Side-chain changes in a minibinder against a DUF937 protein

The starting design was an 88-residue minibinder that rested its third and fourth helices against a DUF937 domain-containing protein from Rhizobiaceae.

Target sequence, possibly one domain of the full protein: MNEMVTRVADRVGLAPDAAEKAIGMMLGFLQREADDAAVARMIEAIPGAPELVGKFNGEGAGGGGLLGGLMSSFGGGGIMTLGQQLMSQGLGMGEITALAKETMAVAREHAGDETVDTVIASVPGLSQFV

Starting binder sequence: SRRLEKLIKEFIKEAKKKKIDKKLANEIVDFEEEVIKKIYELGLANDVIIKSFEMLIHILKNAKNEKDIEFWSIESIKFLEAYLKLLQ

Structure prediction before any mutation:
Amino acid sequence: MNEMVTRVADRVGLAPDAAEKAIGMMLGFLQREADDAAVARMIEAIPGAPELVGKFNGEGAGGGGLLGGLMSSFGGGGIMTLGQQLMSQGLGMGEITALAKETMAVAREHAGDETVDTVIASVPGLSQFV
Amino acid sequence: SRRLEKLIKEFIKEAKKKKIDKKLANEIVDFEEEVIKKIYELGLANDVIIKSFEMLIHILKNAKNEKDIEFWSIESIKFLEAYLKLLQ
């Protein structure tokens, strides 16, 4: 089990499987939406993160049906979409906020504050949660 | 449900004329709560739709600075527009 997944799961109060999926979904979202150079550096610096992104990246992208249709009308893929997807996995707003904070804390430890701050600043709406 | 459609359409129209500030954000929160009530009354409840409104309400209530208030007010209006299209 990835050390980041175990740490975040414990601190948020999520089952390890749920935390693994949620972290993978969040990192995949950042890879698509954040500053390309900064997010690549961040993900590469975190042990096991590239594998998590690869494993769960498709979970959000295949959003057909009601949610996918709504979001494509607005150019979807923004942070609201990530929040909707995490809530559909059973996370409440408190857990989503804690997940974001703890995952970014791990990222800061590995990639440094400048890289993580650049990632956060490049994604509209993210700073409220971290 | 033409009444709900009219209600949402008129709110969006009036909201777009206003300065995006805490006052408007509070009006948006109140309206989204009213929409949830109407959705249940009309038997239109859908888990994804309800949770999306609840998420936006939570976030907008807790937004503290002008930038977050503006961003999430706009996201709420966008979602109301998307939901209006779904009703039509």

All structures and binding effects described here were computed, and only experiments could confirm them.

On binder helix 3, V48 and I49 lay against the target leucines L66, L67 and L70, while M55 reached target M80, G83, Q84, M87 and M93. On helix 4, F71 and W72 lay near target I79 and the loop bearing P124 and G125. The interface was largely hydrophobic, with hydrogen bonds to target Q84 and Q128. Each mutant was built from the running best, initially this design, and compared with it.

The mutation N62D put an acid on binder helix 3, where the asparagine had only grazed target Q128. Predicted binding was essentially unchanged, and the mutation was not kept. The aspartate made the same faint contact, suggesting that this peripheral position could tolerate a charge.

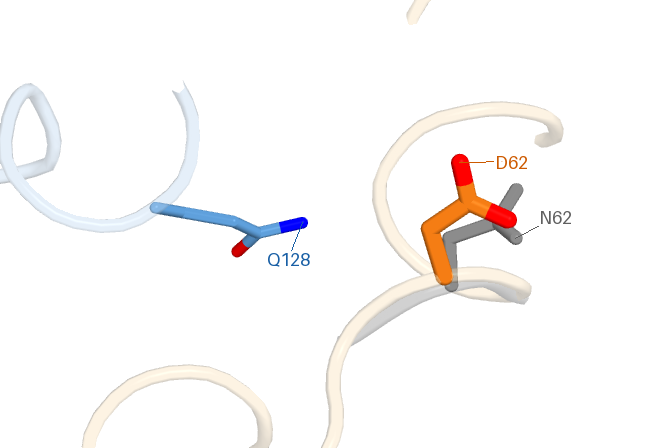
Binder mutation N62D beside target Q128, with the old side chain in gray, the new one in orange and the target in blue. The close-ups each come from a single predicted structure, whose polar contacts are dashed; a bond that most other predictions lack is treated as absent in the text.

A63D placed an aspartate in the adjoining binder loop, replacing an alanine that also just brushed target Q128. The modelled interaction got weaker, so the alanine stayed. D63 still hardly reached Q128, and the binder shifted, gaining a hydrogen bond from its H58 to target T97, among other contacts, while I49, L56 and I59 lost packing against target L66, M80 and M93, respectively. Accommodating a larger, charged group may have cost more in hydrophobic contact than the new pose returned.

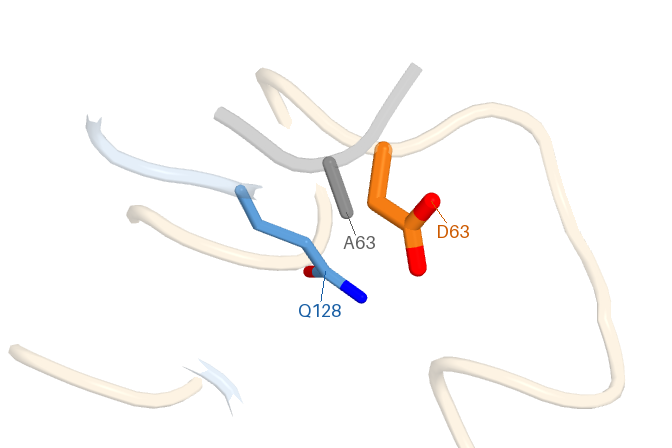
Binder mutation A63D near target Q128, with the old binder laid onto the new pose.

In F71M, a flexible methionine replaced the helix 4 ring that lay against target I79, P124 and G125. Predicted binding was greatly reduced, and the mutant was set aside. Of those partners, the methionine retained only P124. Elsewhere, binder S52 lost its hydrogen bond to target Q84, and binder M55 and I59 lost some packing. The cost may therefore have been spread across the interface.

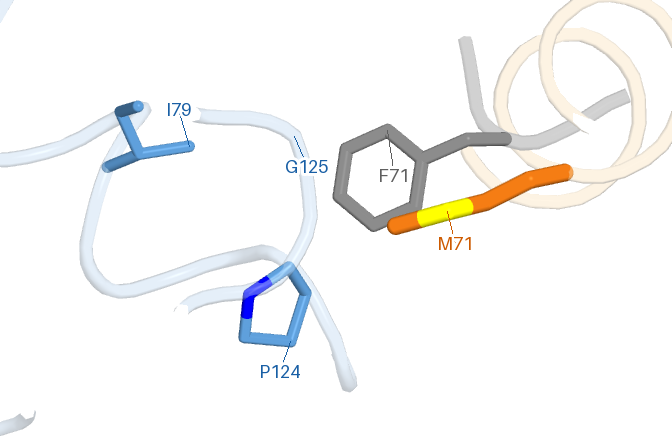
Binder mutation F71M with target I79, P124 and G125.

E75K reversed a charge on binder helix 4, where the glutamate made marginal contact with target M80. This weakened the modelled interaction and was not carried forward. The lysine only skimmed target G75 and G76, and binder F71 came away from target I79. One possible reason is that the backbone NH groups of this glycine-rich target loop suited a hydrogen-bond acceptor, which the lysine side chain could not supply.

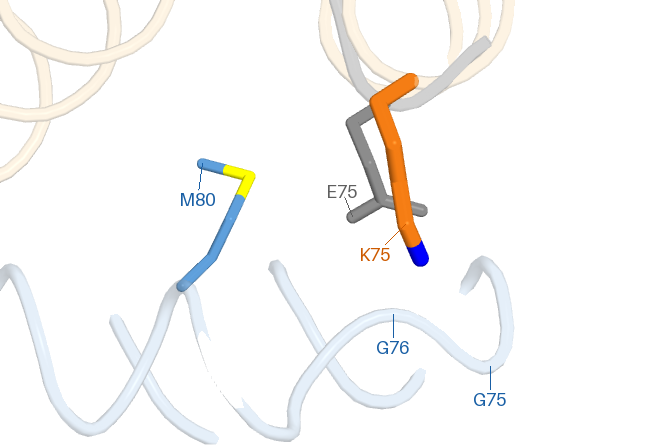
Binder mutation E75K with target G75, G76 and M80.

F71R exchanged the binder phenylalanine that contacted target I79, P124 and G125 for a long, positively charged side chain. Predicted binding stayed about the same, leaving the starting design as the running best. Like methionine, arginine kept only P124, so its own contacts did not explain the difference between the two mutants. Although some contacts were lost elsewhere, binder M55 and H58 gained packing against target F129, and H58 formed a hydrogen bond to the backbone of target Q128. These gains may have provided compensation.

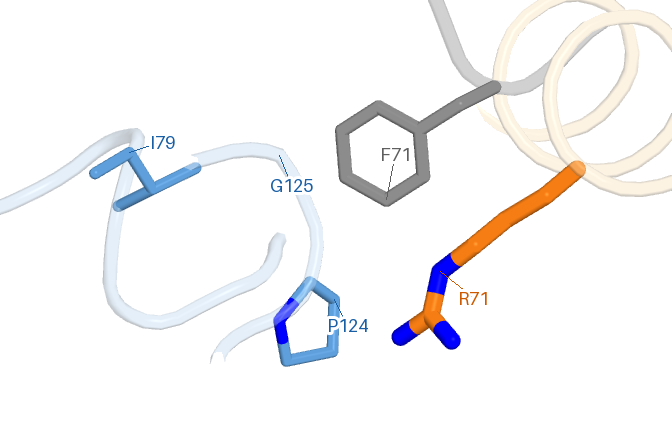
Binder mutation F71R with target I79, P124 and G125.

On binder helix 3, K51E reversed the charge of a lysine that leaned against target M87. The modelled interaction held steady, and the mutation was not adopted. Glutamate touched M87 too, which suggested that the contact relied on the carbon portion of the side chain, whatever the charge at its tip.

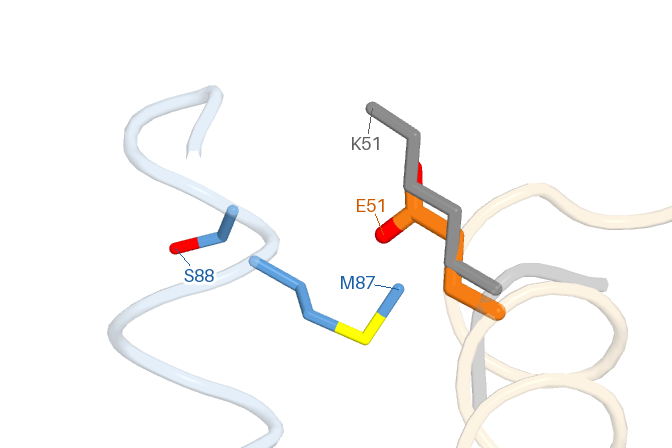
Binder mutation K51E with target M87 and S88.

K51F replaced that same lysine, with its contact to target M87, by an aromatic ring. Predicted binding was improved, and this mutant became the running best. F51 nestled among target G83, Q84, M87, M93 and I96. The pose shifted as well: binder V48 gained target Q84 and M87, while binder M55 gave them up and reached target F129. The broad, nonpolar ring probably filled this methionine-rich patch more fully than either charged side chain could.

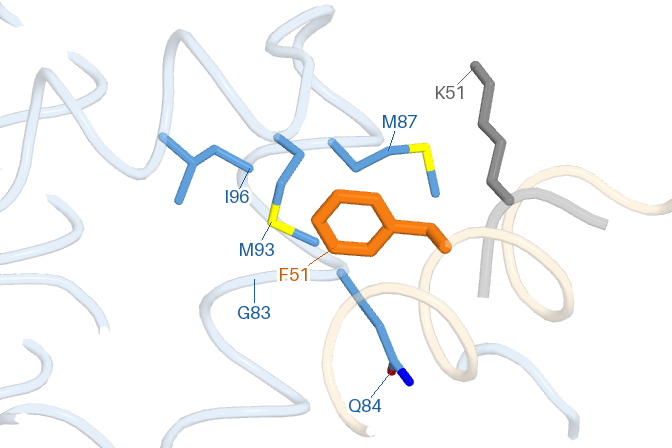
Binder mutation K51F with target G83, Q84, M87, M93 and I96.

One helical turn away, V48I added a carbon to a binder valine that now touched target L67, Q84 and M87. There was no appreciable change in predicted binding, and valine was retained. Isoleucine met the same target residues, so the extra bulk apparently fitted without finding anything new to cover.

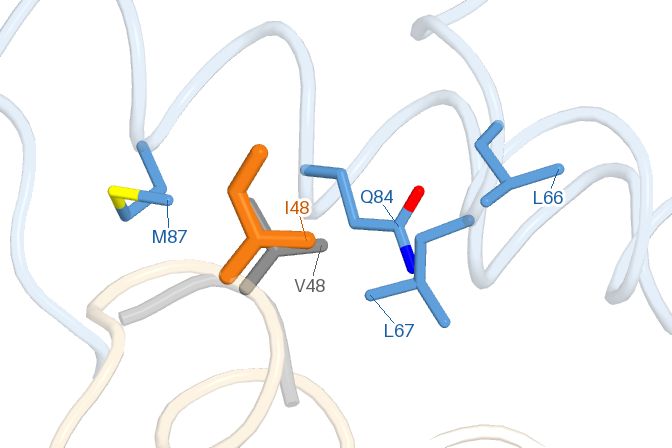
Binder mutation V48I with target L66, L67, Q84 and M87.

E75P introduced a proline into binder helix 4. In the running best, the glutamate now lay against target G75 and G76 and hydrogen-bonded to their backbone. The mutant had reduced predicted binding and was dropped. Proline made no consistent contact with the target, and binder M55 lost touch with target G83. Removing the link to the loop was a likely cause, and proline, which lacks a backbone NH, may also have strained the helix.

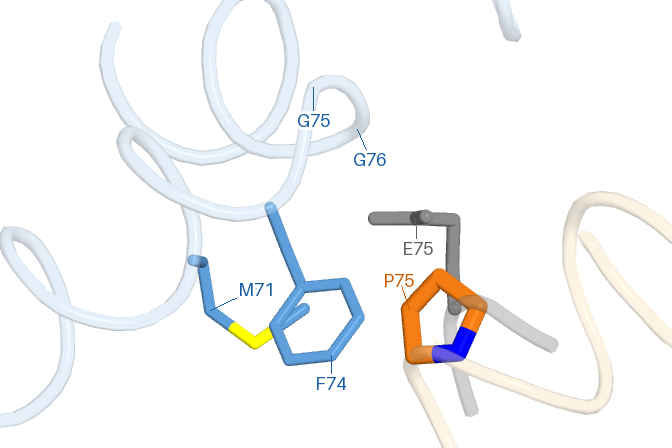
Binder mutation E75P with target M71, F74, G75 and G76.

F51Y added a hydroxyl to the binder ring seated among target G83, Q84, M87, M93 and I96. The modelled interaction became much weaker, so phenylalanine remained. Tyrosine kept M87, M93 and I96 but lost G83 and Q84, and farther off, binder E75 lost its hydrogen bond to target G75. A hydroxyl needs room and is costly to bury without a polar partner, so it plausibly kept the ring from settling in the same way.

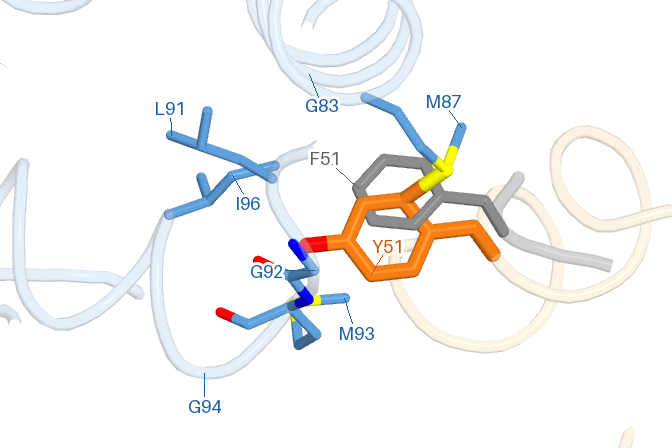
Binder mutation F51Y with target G83, M87, M93, I96 and neighbouring residues.

A63S added a hydroxyl to the binder loop alanine, which sat at the very edge of contact with target Q128. The modelled interaction got stronger, and A63S joined K51F in the running best. The serine formed a hydrogen bond to Q128, although binder K78 loosened from target F74. Being small and neutral, serine could probably supply this bond without the rearrangement seen with aspartate.

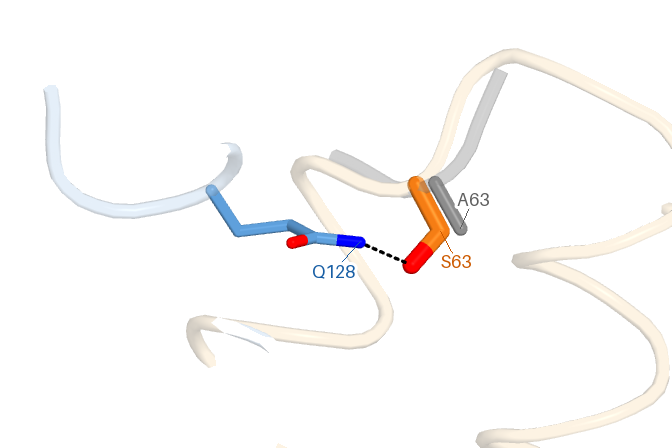
Binder mutation A63S with target Q128.

E75Q removed the charge from the binder glutamate, which contacted target F74, G75 and G76 and hydrogen-bonded to the backbone of those glycines. Predicted binding was left about where it had been, and the glutamate was kept. Glutamine held only the bond to target G75. Binder K78 regained target F74, while binder S52 lost its bond to target Q84. Taken with the lysine and proline mutants, this suggested that accepting a hydrogen bond mattered more here than carrying a negative charge.

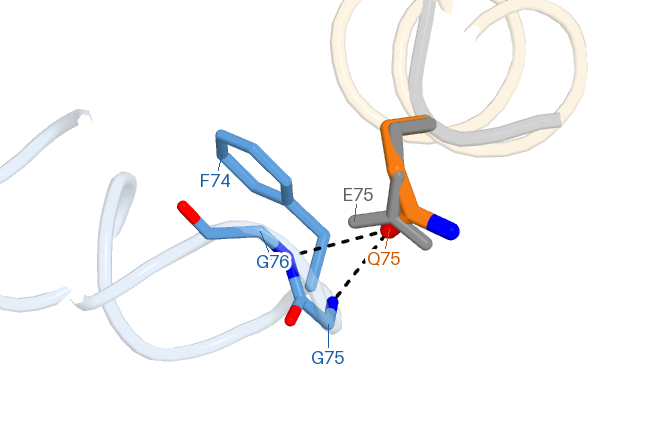
Binder mutation E75Q with target F74, G75 and G76.

L56F enlarged a leucine on binder helix 3 that rested against target F74 and M80. The modelled interaction was neither clearly stronger nor weaker, and the running best stood. The ring kept M80 and traded F74 for target M71, while binder E75 lost its bond to target G76 and binder K78 picked up target F74. These exchanges seemed to cancel out.

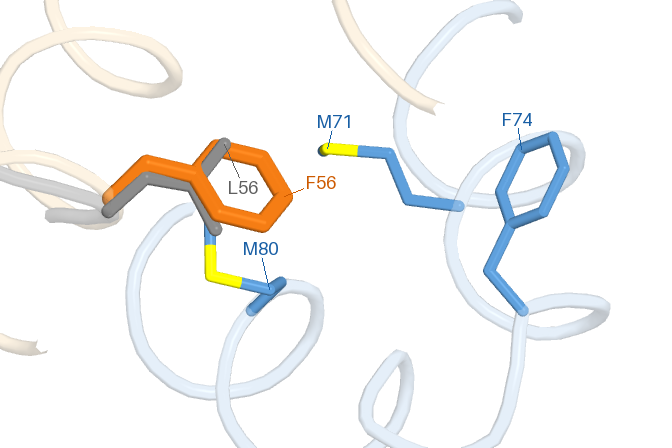
Binder mutation L56F with target M71, F74 and M80.

E54D shortened an acidic side chain on binder helix 3 that scarcely reached target M93. Predicted binding was effectively unchanged, and the mutation was not taken up. Aspartate was just as marginal a partner for M93, consistent with a position that contributed little to the interface.

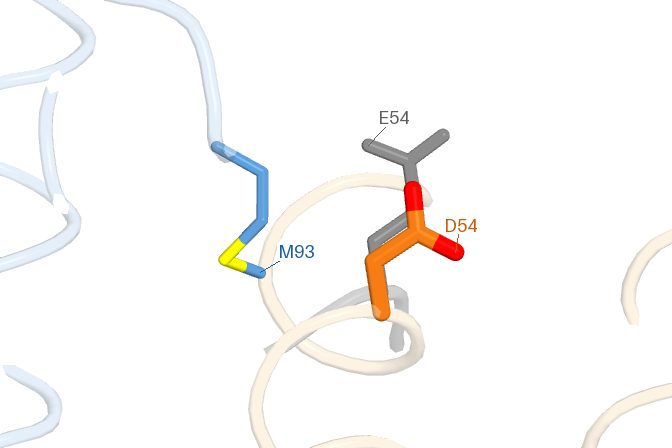
Binder mutation E54D with target M93.

K78F put an aromatic ring on binder helix 4, in place of a lysine in glancing contact with target F74. The modelled interaction remained much the same, so lysine stayed. The new ring did pack against F74, but a contact at the rim may have buried too little surface to matter.

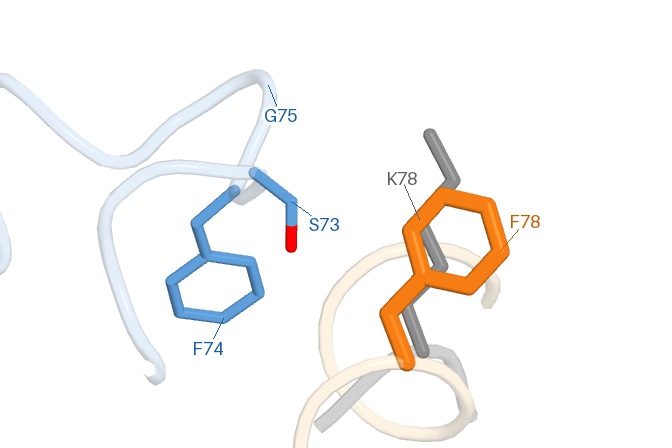
Binder mutation K78F with target S73, F74 and G75.

W72F substituted a smaller ring for the helix 4 tryptophan that spanned target G76, I79, P124 and G125. Predicted binding was sharply reduced, and the tryptophan was retained. Phenylalanine kept I79, P124 and G125 and exchanged G76 for target M80, so its list of partners alone did not explain so large an effect. However, binder F51 lost target Q84, and binder I59 and N62 lost target Q128. The larger indole may have helped to position both binder helices on the target.

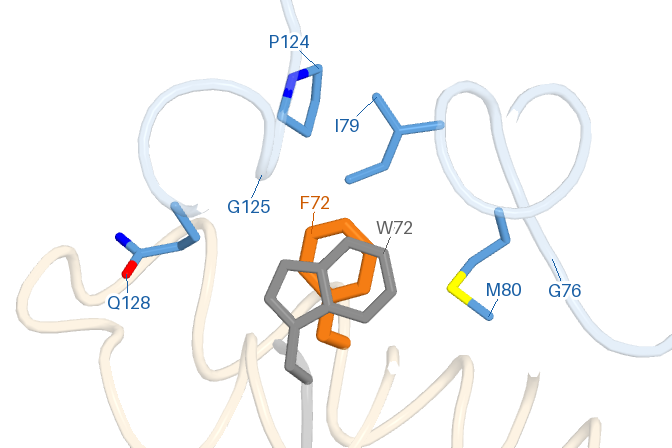
Binder mutation W72F with target G76, I79, M80, P124, G125 and Q128.

The best design overall carried K51F and A63S. Its predicted binding was greatly improved over that of the starting design, and its interface was modelled with confidence.

Final binder sequence: SRRLEKLIKEFIKEAKKKKIDKKLANEIVDFEEEVIKKIYELGLANDVIIFSFEMLIHILKNSKNEKDIEFWSIESIKFLEAYLKLLQ

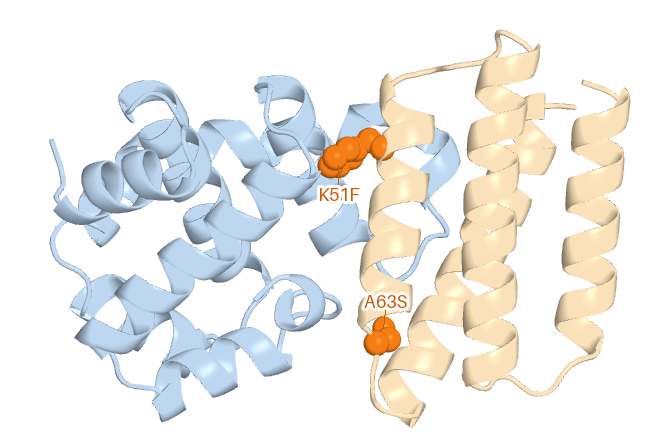
The whole final complex, with the target in pale blue, the binder in pale orange and the changed binder side chains, F51 and S63, as orange spheres.

The predictions favored a binder that covered the target's methionine-rich surface with nonpolar side chains from helix 3. Phenylalanine at binder position 51 suited the patch around target M87, M93 and I96, with binder V48, M55, L56 and I59 extending the packing. On helix 4, tryptophan was preferred at position 72, against target I79 and the neighbouring loops. Binder position 71 was less clear-cut, accepting phenylalanine or arginine.

Around this core, the predictions favored well-placed polar groups: a small, neutral serine at binder position 63 for target Q128, and a hydrogen-bond acceptor, glutamate or glutamine, at position 75 for the target's glycine loop. Binder S52, H58 and D68 also made hydrogen bonds in the final model, though they were never varied. The mutations tried at binder positions 48, 54, 56, 62 and 78 made little predicted difference. The choices to avoid, on these predictions, were tyrosine at binder position 51, aspartate at 63, methionine at 71, phenylalanine at 72, and lysine or proline at 75.